User: The target is a GCN5 family acetyltransferase from Actinomycetes.

Target sequence: MERRTPPKVTVRPYRPEDWDAIARIHDIARLDELRCSVGLEAFLTLAETHEEEGLFDGDLWVAEADDGTGEGPQVAGFAAFADAELTWLYVDPARYRQGIGRILLGQVLSADDSARIECTVLAGNDHARALYESAGFTVVETKTGKLAGNERFAATGHVMEWHRP

Starting nanobody sequence: QVQLVESGGGLVQAGGSLRLSCAASGIISSDAIMAWYRQDPGKQRALVARIVPEDVTSYDDSVKGRFTISRDNAKNTVHLQMNSLKPEDTAVYYCNALDLPPYKEYWGQGTQVTVSS

The two are predicted to dock like this:
Amino acid sequence: MERRTPPKVTVRPYRPEDWDAIARIHDIARLDELRCSVGLEAFLTLAETHEEEGLFDGDLWVAEADDGTGEGPQVAGFAAFADAELTWLYVDPARYRQGIGRILLGQVLSADDSARIECTVLAGNDHARALYESAGFTVVETKTGKLAGNERFAATGHVMEWHRP
Amino acid sequence: QVQLVESGGGLVQAGGSLRLSCAASGIISSDAIMAWYRQDPGKQRALVARIVPEDVTSYDDSVKGRFTISRDNAKNTVHLQMNSLKPEDTAVYYCNALDLPPYKEYWGQGTQVTVSS
Repeated sequence: MERRTPPKVTVRPYRPEDWDAIARIHDIARLDELRCSVGLEAFLTLAETHEEEGLFDGDLWVAEADDGTGEGPQVAGFAAFADAELTWLYVDPARYRQGIGRILLGQVLSADDSARIECTVLAGNDHARALYESAGFTVVETKTGKLAGNERFAATGHVMEWHRP
Repeated sequence: QVQLVESGGGLVQAGGSLRLSCAASGIISSDAIMAWYRQDPGKQRALVARIVPEDVTSYDDSVKGRFTISRDNAKNTVHLQMNSLKPEDTAVYYCNALDLPPYKEYWGQGTQVTVSS
């Protein structure tokens, strides 16, 4: 039976012991992301891409979900932010539609002073686009270039911006 | 608990072929990501070929058209067919599996491929 009470979700800074959890979340969610966009041929793991793509260059936030089962909080998603750009955002696919992505976005937007924040969403990733739009991001450009993290592949991305009120 | 065992390496003349095999002892998900890596002396392991869920494959540019990765989920095996071998293909080749539940990575011990000119 599915849970009756929504999980308690909190956000905190990344800790090194979180690596296995965020790598798992990325690698599973990235397959879904690529399936609807560039294609699974472009798949690379978090371990293979994180250094070049700057996972640790700025803030790295981890979301924990506590289902109230006595197992304690479990890592459920992460988001990275650097230089006025939301550079990474992934949620455990098993926990979609629990508001975790929106909570992570809220942390990123509240923790930074930038007047304008940017992200890029792969074309075809409609769920991620809808999440960003719900937080007040709007598409400002759609462009085709090289896929970040695997530049042998072409990708079309929606550049989106959020403006601090 | 899961062990990956490579076989099929050896010495071959340039232009020849080898078929590497990797058998998993133990239980691995049919959705596991399987790969072959190579290692040159003094360098990090480099991805050669990968097979992901739905049997979608990808290859390093230097081996496209010459190497083919395939898997047999019923036998928990992955293969690398290596055709038109060149001396620069000489390396130790490692089988890699990334099992998504329970999210665990496994490496084989490596098998030497030597291509003579």

Advisor: All structures and binding changes discussed here are computed predictions, not experimental observations.

User: In the binder, Pro53 rests against target Leu31, and the Tyr59 backbone hydrogen-bonds to target Arg152. What does Pro53Gly/Tyr59Phe do?

Advisor: It is predicted to diminish binding, so the starting design remains the parent. Phe59 keeps the backbone bond, but Gly53 makes no lasting contact, and binder Glu54 loses its salt bridge to target Arg35. Glycine may loosen CDR2, though the edits are not tested separately.

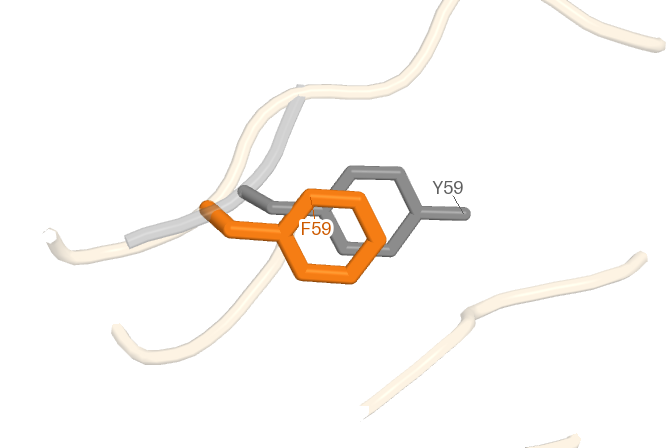
Tyr59Phe is shown with the old side chain gray and the new one orange; target residues, blue in other close-ups, are too distant to appear. Here and below, any dashes link polar atoms that lie close in one sampled model; the discussion ignores those that don't recur across predictions.

User: Binder Val52 sits against target Leu40 and Phe43. How does Val52Ile fare?

Advisor: This mutant is a poorer predicted binder. Ile52 touches the same residues, so the contacts do not explain the drop. Perhaps the spot has little room for a larger side chain.

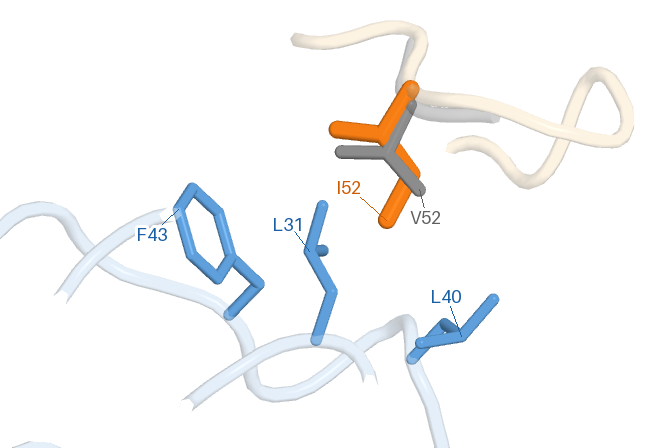
Val52Ile is shown with target Leu31, Leu40 and Phe43.

User: What about Val52Thr/Ser58Asp/Tyr59Arg/Tyr103Met? Besides Val52 and Tyr59, it replaces Ser58, which touches target Glu41, and Tyr103, which lies along target Ala23, Arg24 and Asp27 and hydrogen-bonds to that aspartate.

Advisor: It is expected to reduce affinity sharply. No reliable binding arrangement emerges, so there are no new contacts to interpret, and no single edit can be blamed.

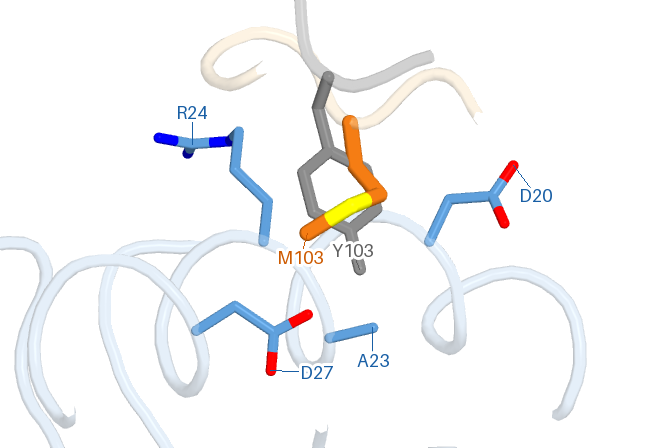
Tyr103Met is overlaid on the parent's pose beside target Asp20, Ala23, Arg24 and Asp27.

User: And Pro53Ile/Leu98Tyr/Pro101Asn/Glu105Asn? Pro53 touches target Leu31, Leu98 only grazes target Asp27 and Thr45, and binder Pro101 and Glu105 have no lasting contacts.

Advisor: This combination is predicted to boost binding and becomes the parent. Ile53 reaches target Leu40 as well as Leu31, while Tyr98 settles against target Asp27 and Thr45, hydrogen-bonding to Asp27. Binder Leu100 also gains contact with Asp27, binder Tyr103 moves from there to target Asp20, and binder Val52 leaves target Leu40. Broader hydrophobic coverage and a hydroxyl that reaches a carboxylate plausibly help, but the credit belongs to the group.

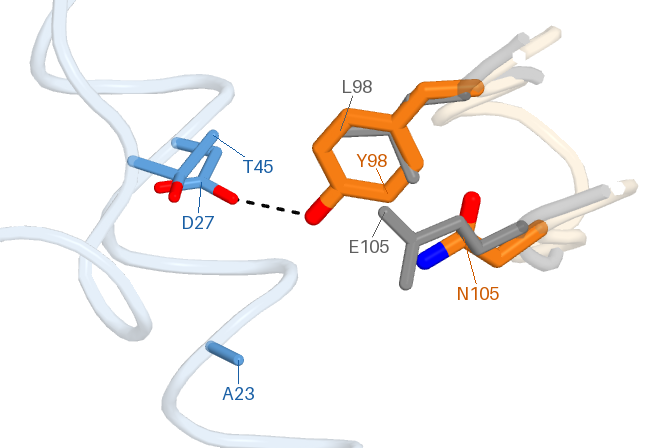
Leu98Tyr and Glu105Asn are shown with target Ala23, Asp27 and Thr45.

User: In this parent, Ile53 covers target Leu31 and Leu40, Val56 meets target Leu40 and Glu41, Tyr59 bonds to target Arg152, and Tyr103 touches target Asp20 and Arg24. What happens with Ile53Arg/Val56Tyr/Tyr59Glu/Tyr103Ile?

Advisor: The set is predicted to be very damaging. Tyr56 and Glu59 keep their predecessors' contacts, but Ile103 retains only target Arg24. Arg53 lands near target Arg35, whose salt bridge with binder Glu54 disappears. Charge repulsion and lost packing probably both contribute.

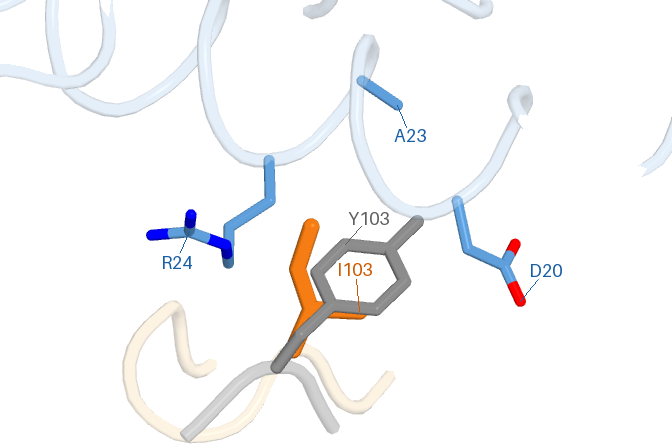
Tyr103Ile is shown with target Asp20, Ala23 and Arg24.

User: Binder Arg50 forms a salt bridge with target Glu48, and Tyr103 leans on target Asp20 and Arg24. How does Arg50Lys/Tyr103Phe compare?

Advisor: It is expected to reduce affinity. Phe103 keeps the same neighbours, while Lys50 hydrogen-bonds to the backbone of target Phe43 and does not pair with Glu48. Positive charge alone may be insufficient without arginine's reach, although the missing tyrosine hydroxyl could also matter.

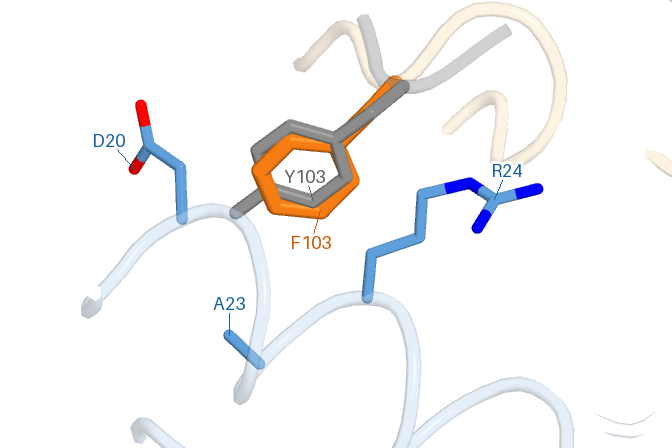
Tyr103Phe appears beside target Asp20, Ala23 and Arg24.

User: What if that partner of target Glu48 changes alone, as Arg50His?

Advisor: The result is a poorer predicted binder. His50 rests on target Phe43, and binder Ser58 gains a hydrogen bond to the backbone of target Glu41, but the salt bridge is gone. Histidine, shorter and mostly neutral, is probably a weak partner for the glutamate.

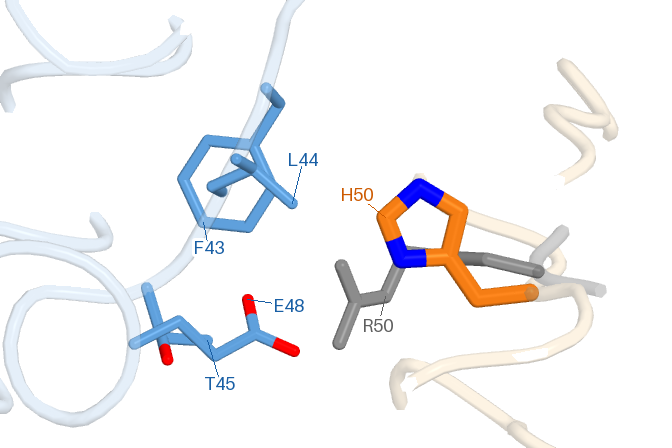
Arg50His is shown with target Phe43, Leu44, Thr45 and Glu48.

User: The parent's Ser58 just brushes target Glu41, and its Tyr103 contacts target Asp20 and Arg24. What does Ser58Lys/Tyr103Glu give?

Advisor: It is predicted to diminish binding greatly, and the mutant cannot be placed on the target with confidence. A carboxylate replacing an aromatic ring near target Asp20 could be unfavorable, but that is conjecture, and Lys58 may share the responsibility.

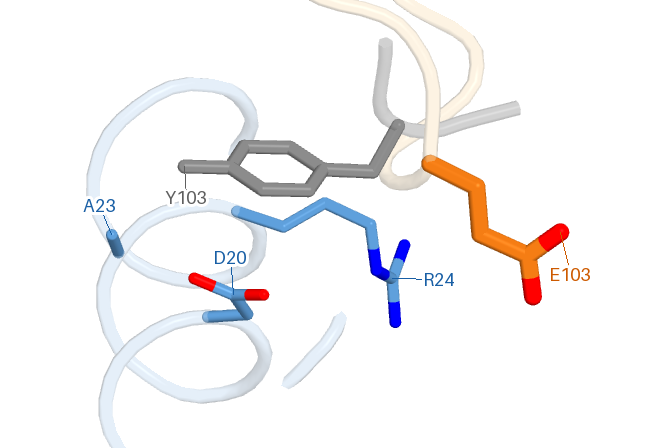
Tyr103Glu is superimposed on the parent's pose near target Asp20, Ala23 and Arg24.

User: How about Ile53Leu/Tyr103His, where the isoleucine touches target Leu31 and Leu40, and the tyrosine target Asp20 and Arg24?

Advisor: This is a much poorer predicted binder. His103 preserves the packing and adds a hydrogen bond to the backbone of target Asp20. Leu53, however, only skims target Leu40, while binder Val52 loses target Phe43 and binder Glu54 loses target Arg35. This suggests that shape matters at position 53 even among similar hydrophobic residues, though His103 is not cleared.

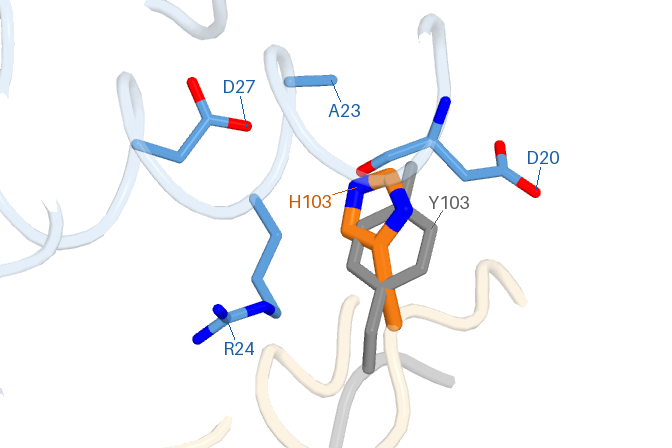
Tyr103His is shown with target Asp20, Ala23, Arg24 and Asp27.

User: Ile53Ser/Ser58Asp/Tyr59Ala/Leu100Pro changes the CDR2 residues facing target Leu31, Leu40, Glu41 and Arg152, plus Leu100, which lies against target Asp27 and Ile28. What is the prediction?

Advisor: Together these edits are expected to reduce affinity substantially. Asp58 gains a salt bridge to target Arg152 and touches target Phe153, and Ala59 keeps the backbone bond. But Ser53 has no stable contact, Pro100 retains only target Ile28, and binder Glu54 again loses its salt bridge. The losses apparently outweigh the new charge pair.

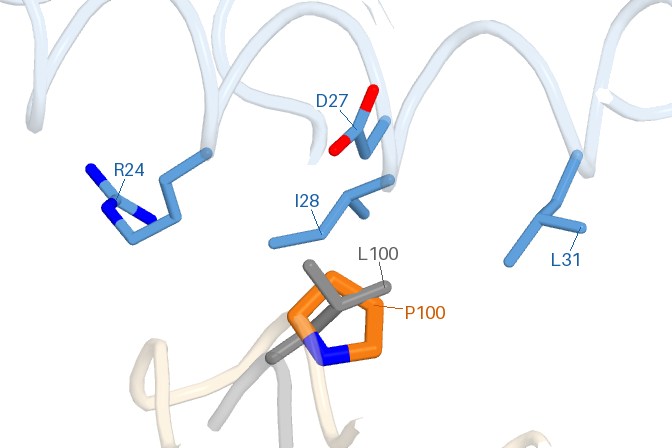
Leu100Pro is shown with target Arg24, Asp27, Ile28 and Leu31.

User: And Leu100Ile alone, at that same contact with target Asp27 and Ile28?

Advisor: It is expected to enhance affinity and is carried into the parent. Ile100 keeps those neighbours and adds target Arg24. Binder Asn101 now meets Arg24 too, and binder Tyr103 hydrogen-bonds to target Trp19. Branching closer to the backbone may seat CDR3 better along this helix.

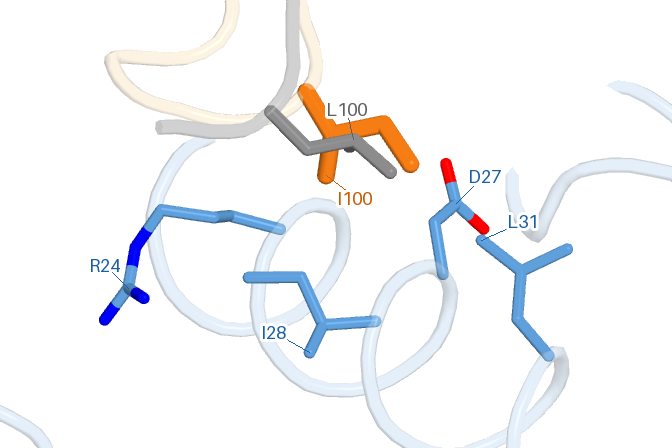
Leu100Ile is shown with target Arg24, Asp27, Ile28 and Leu31.

User: What does Ile53Gly/Thr57Ile/Tyr98Arg/Tyr103Thr do? Ile53 covers target Leu31 and Leu40, Thr57 grazes target Glu41, Tyr98 engages target Asp27 and Thr45, and Tyr103 contacts target Trp19, Asp20, Ala23 and Arg24.

Advisor: It is predicted to be severely damaging, with no dependable placement on the target. Stripping packing residues from both CDR2 and CDR3 is a plausible cause, but their effects cannot be separated.

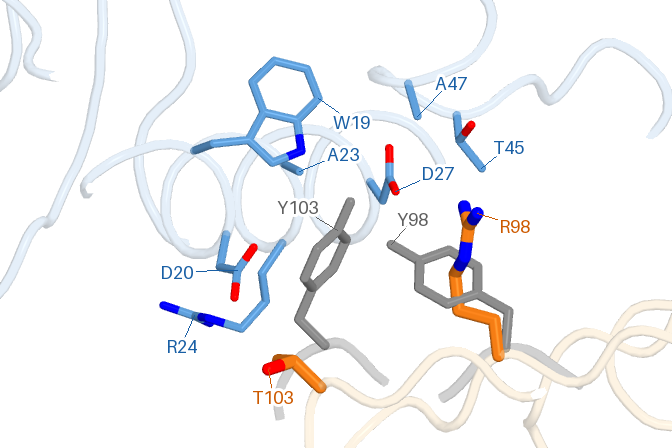
Tyr103Thr and Tyr98Arg are overlaid on the parent's pose, with target residues including Trp19, Asp20, Arg24, Asp27 and Thr45.

User: Binder Ile33 touches target Phe43, Ile53 the same target leucines, Ser58 target Glu41, and Ile100 target Arg24, Asp27 and Ile28. How does Ile33Phe/Ile53Arg/Ser58Gly/Ile100Leu fare?

Advisor: It is a far poorer predicted binder. Phe33 adds contact with target Leu31, which Arg53 also touches, but the arginine again sits near positively charged target Arg35. Gly58 hardly reaches target Glu41, Leu100 holds only target Ile28, and binder Tyr103 loses its bond to target Trp19. Repulsion and reversal of the earlier gain at position 100 are likely contributors.

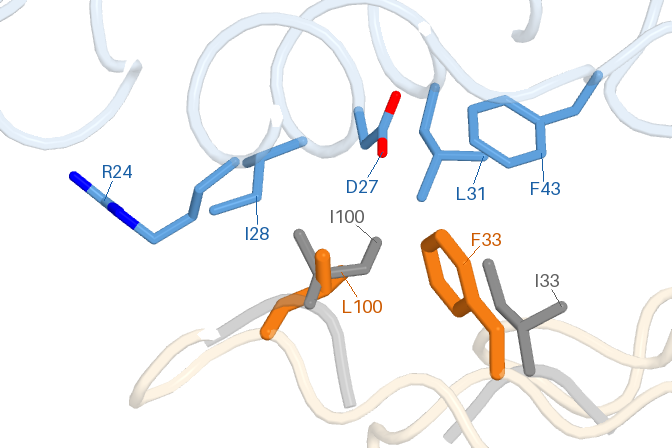
Ile100Leu and Ile33Phe appear with target Arg24, Asp27, Ile28, Leu31 and Phe43.

User: What about Ile53Phe by itself, at the contact with target Leu31 and Leu40?

Advisor: That edit is predicted to diminish binding markedly. Phe53 keeps Leu40 but loses Leu31, and binder Val52 and Glu54 part from target Phe43 and Arg35, respectively. Here the effect traces to position 53 alone. The ring probably fits this patch badly and displaces its neighbours in the loop.

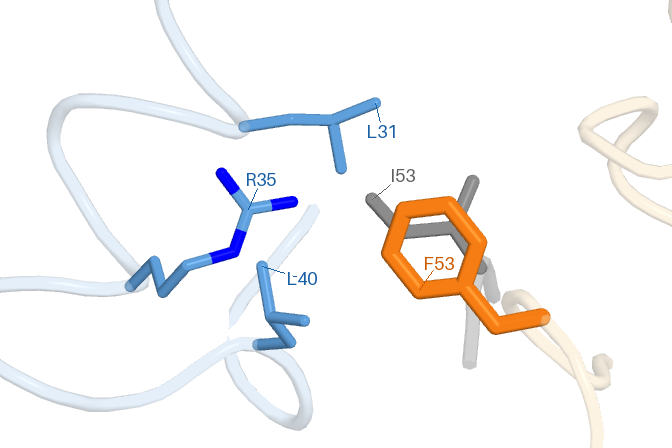
Ile53Phe is shown with target Leu31, Arg35 and Leu40.

User: Arg50Leu replaces the arginine that pairs with target Glu48. What follows?

Advisor: It is expected to reduce affinity steeply, and the binding arrangement becomes uncertain. Leucine's side chain can form neither a salt bridge nor a hydrogen bond. Taken with the lysine and histidine mutants, this suggests that the site needs both arginine's charge and its geometry.

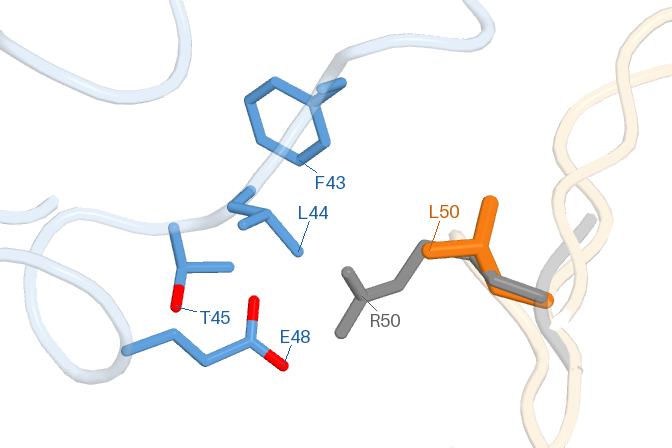
Arg50Leu is laid over the parent's pose beside target Phe43, Leu44, Thr45 and Glu48.

User: Neither Met34 nor Pro102 in the binder has a lasting target contact. What does Met34Asn/Pro102Glu do?

Advisor: The pair is predicted to be advantageous, and this mutant becomes the parent. Neither new residue steadily touches the target, and binder Ile100 and Asn101 no longer pack against target Arg24, so the contacts do not explain the gain. An indirect effect on loop shape or overall charge is possible.

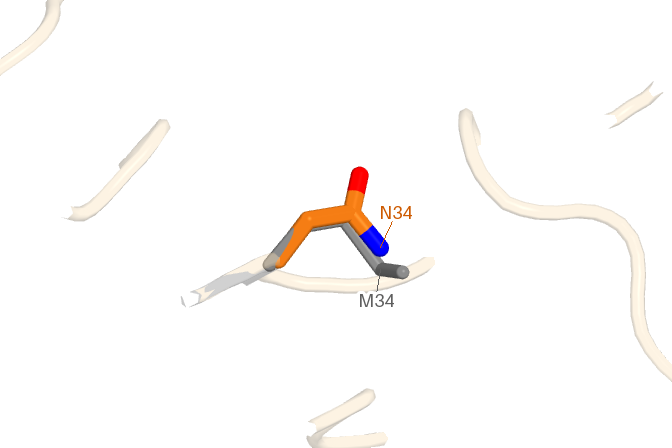
Met34Asn is shown with no target residue near enough to be drawn.

User: Which design is best overall?

Advisor: The current parent, a far better predicted binder than the start, carries Met34Asn/Pro53Ile/Leu98Tyr/Leu100Ile/Pro101Asn/Pro102Glu/Glu105Asn.

Final sequence: QVQLVESGGGLVQAGGSLRLSCAASGIISSDAINAWYRQDPGKQRALVARIVIEDVTSYDDSVKGRFTISRDNAKNTVHLQMNSLKPEDTAVYYCNAYDINEYKNYWGQGTQVTVSS

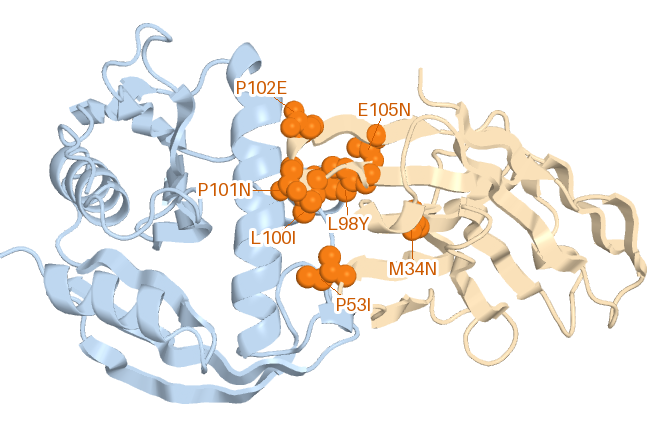
The final complex has the target in pale blue and the binder in pale orange, with side chains that differ from the start as orange spheres.

User: What does this target want from a binder?

Advisor: The predictions favor compact hydrophobic side chains over target Leu31, Leu40 and Phe43, supplied by binder Ile33, Val52, Ile53 and Val56. Around that patch they favor complementary polar groups: binder Arg50 and Tyr37 for target Glu48, binder Glu54 for target Arg35, and binder Asp61 for target Arg152.

In CDR3, the favored design has Tyr98 hydrogen-bonding to target Asp27, beta-branched Ile100 against target Asp27 and Ile28, and Tyr103 lying along the helix from target Trp19 to Arg24. Every mutant replacing Tyr103 is a poorer predicted binder, though each carries other edits too.

The predictions argue against replacing binder Arg50, enlarging Val52 or putting positive charge near target Arg35. At binder position 53, they disfavor tiny side chains and bulky rings, and suggest that isoleucine's shape matters as well as its hydrophobicity.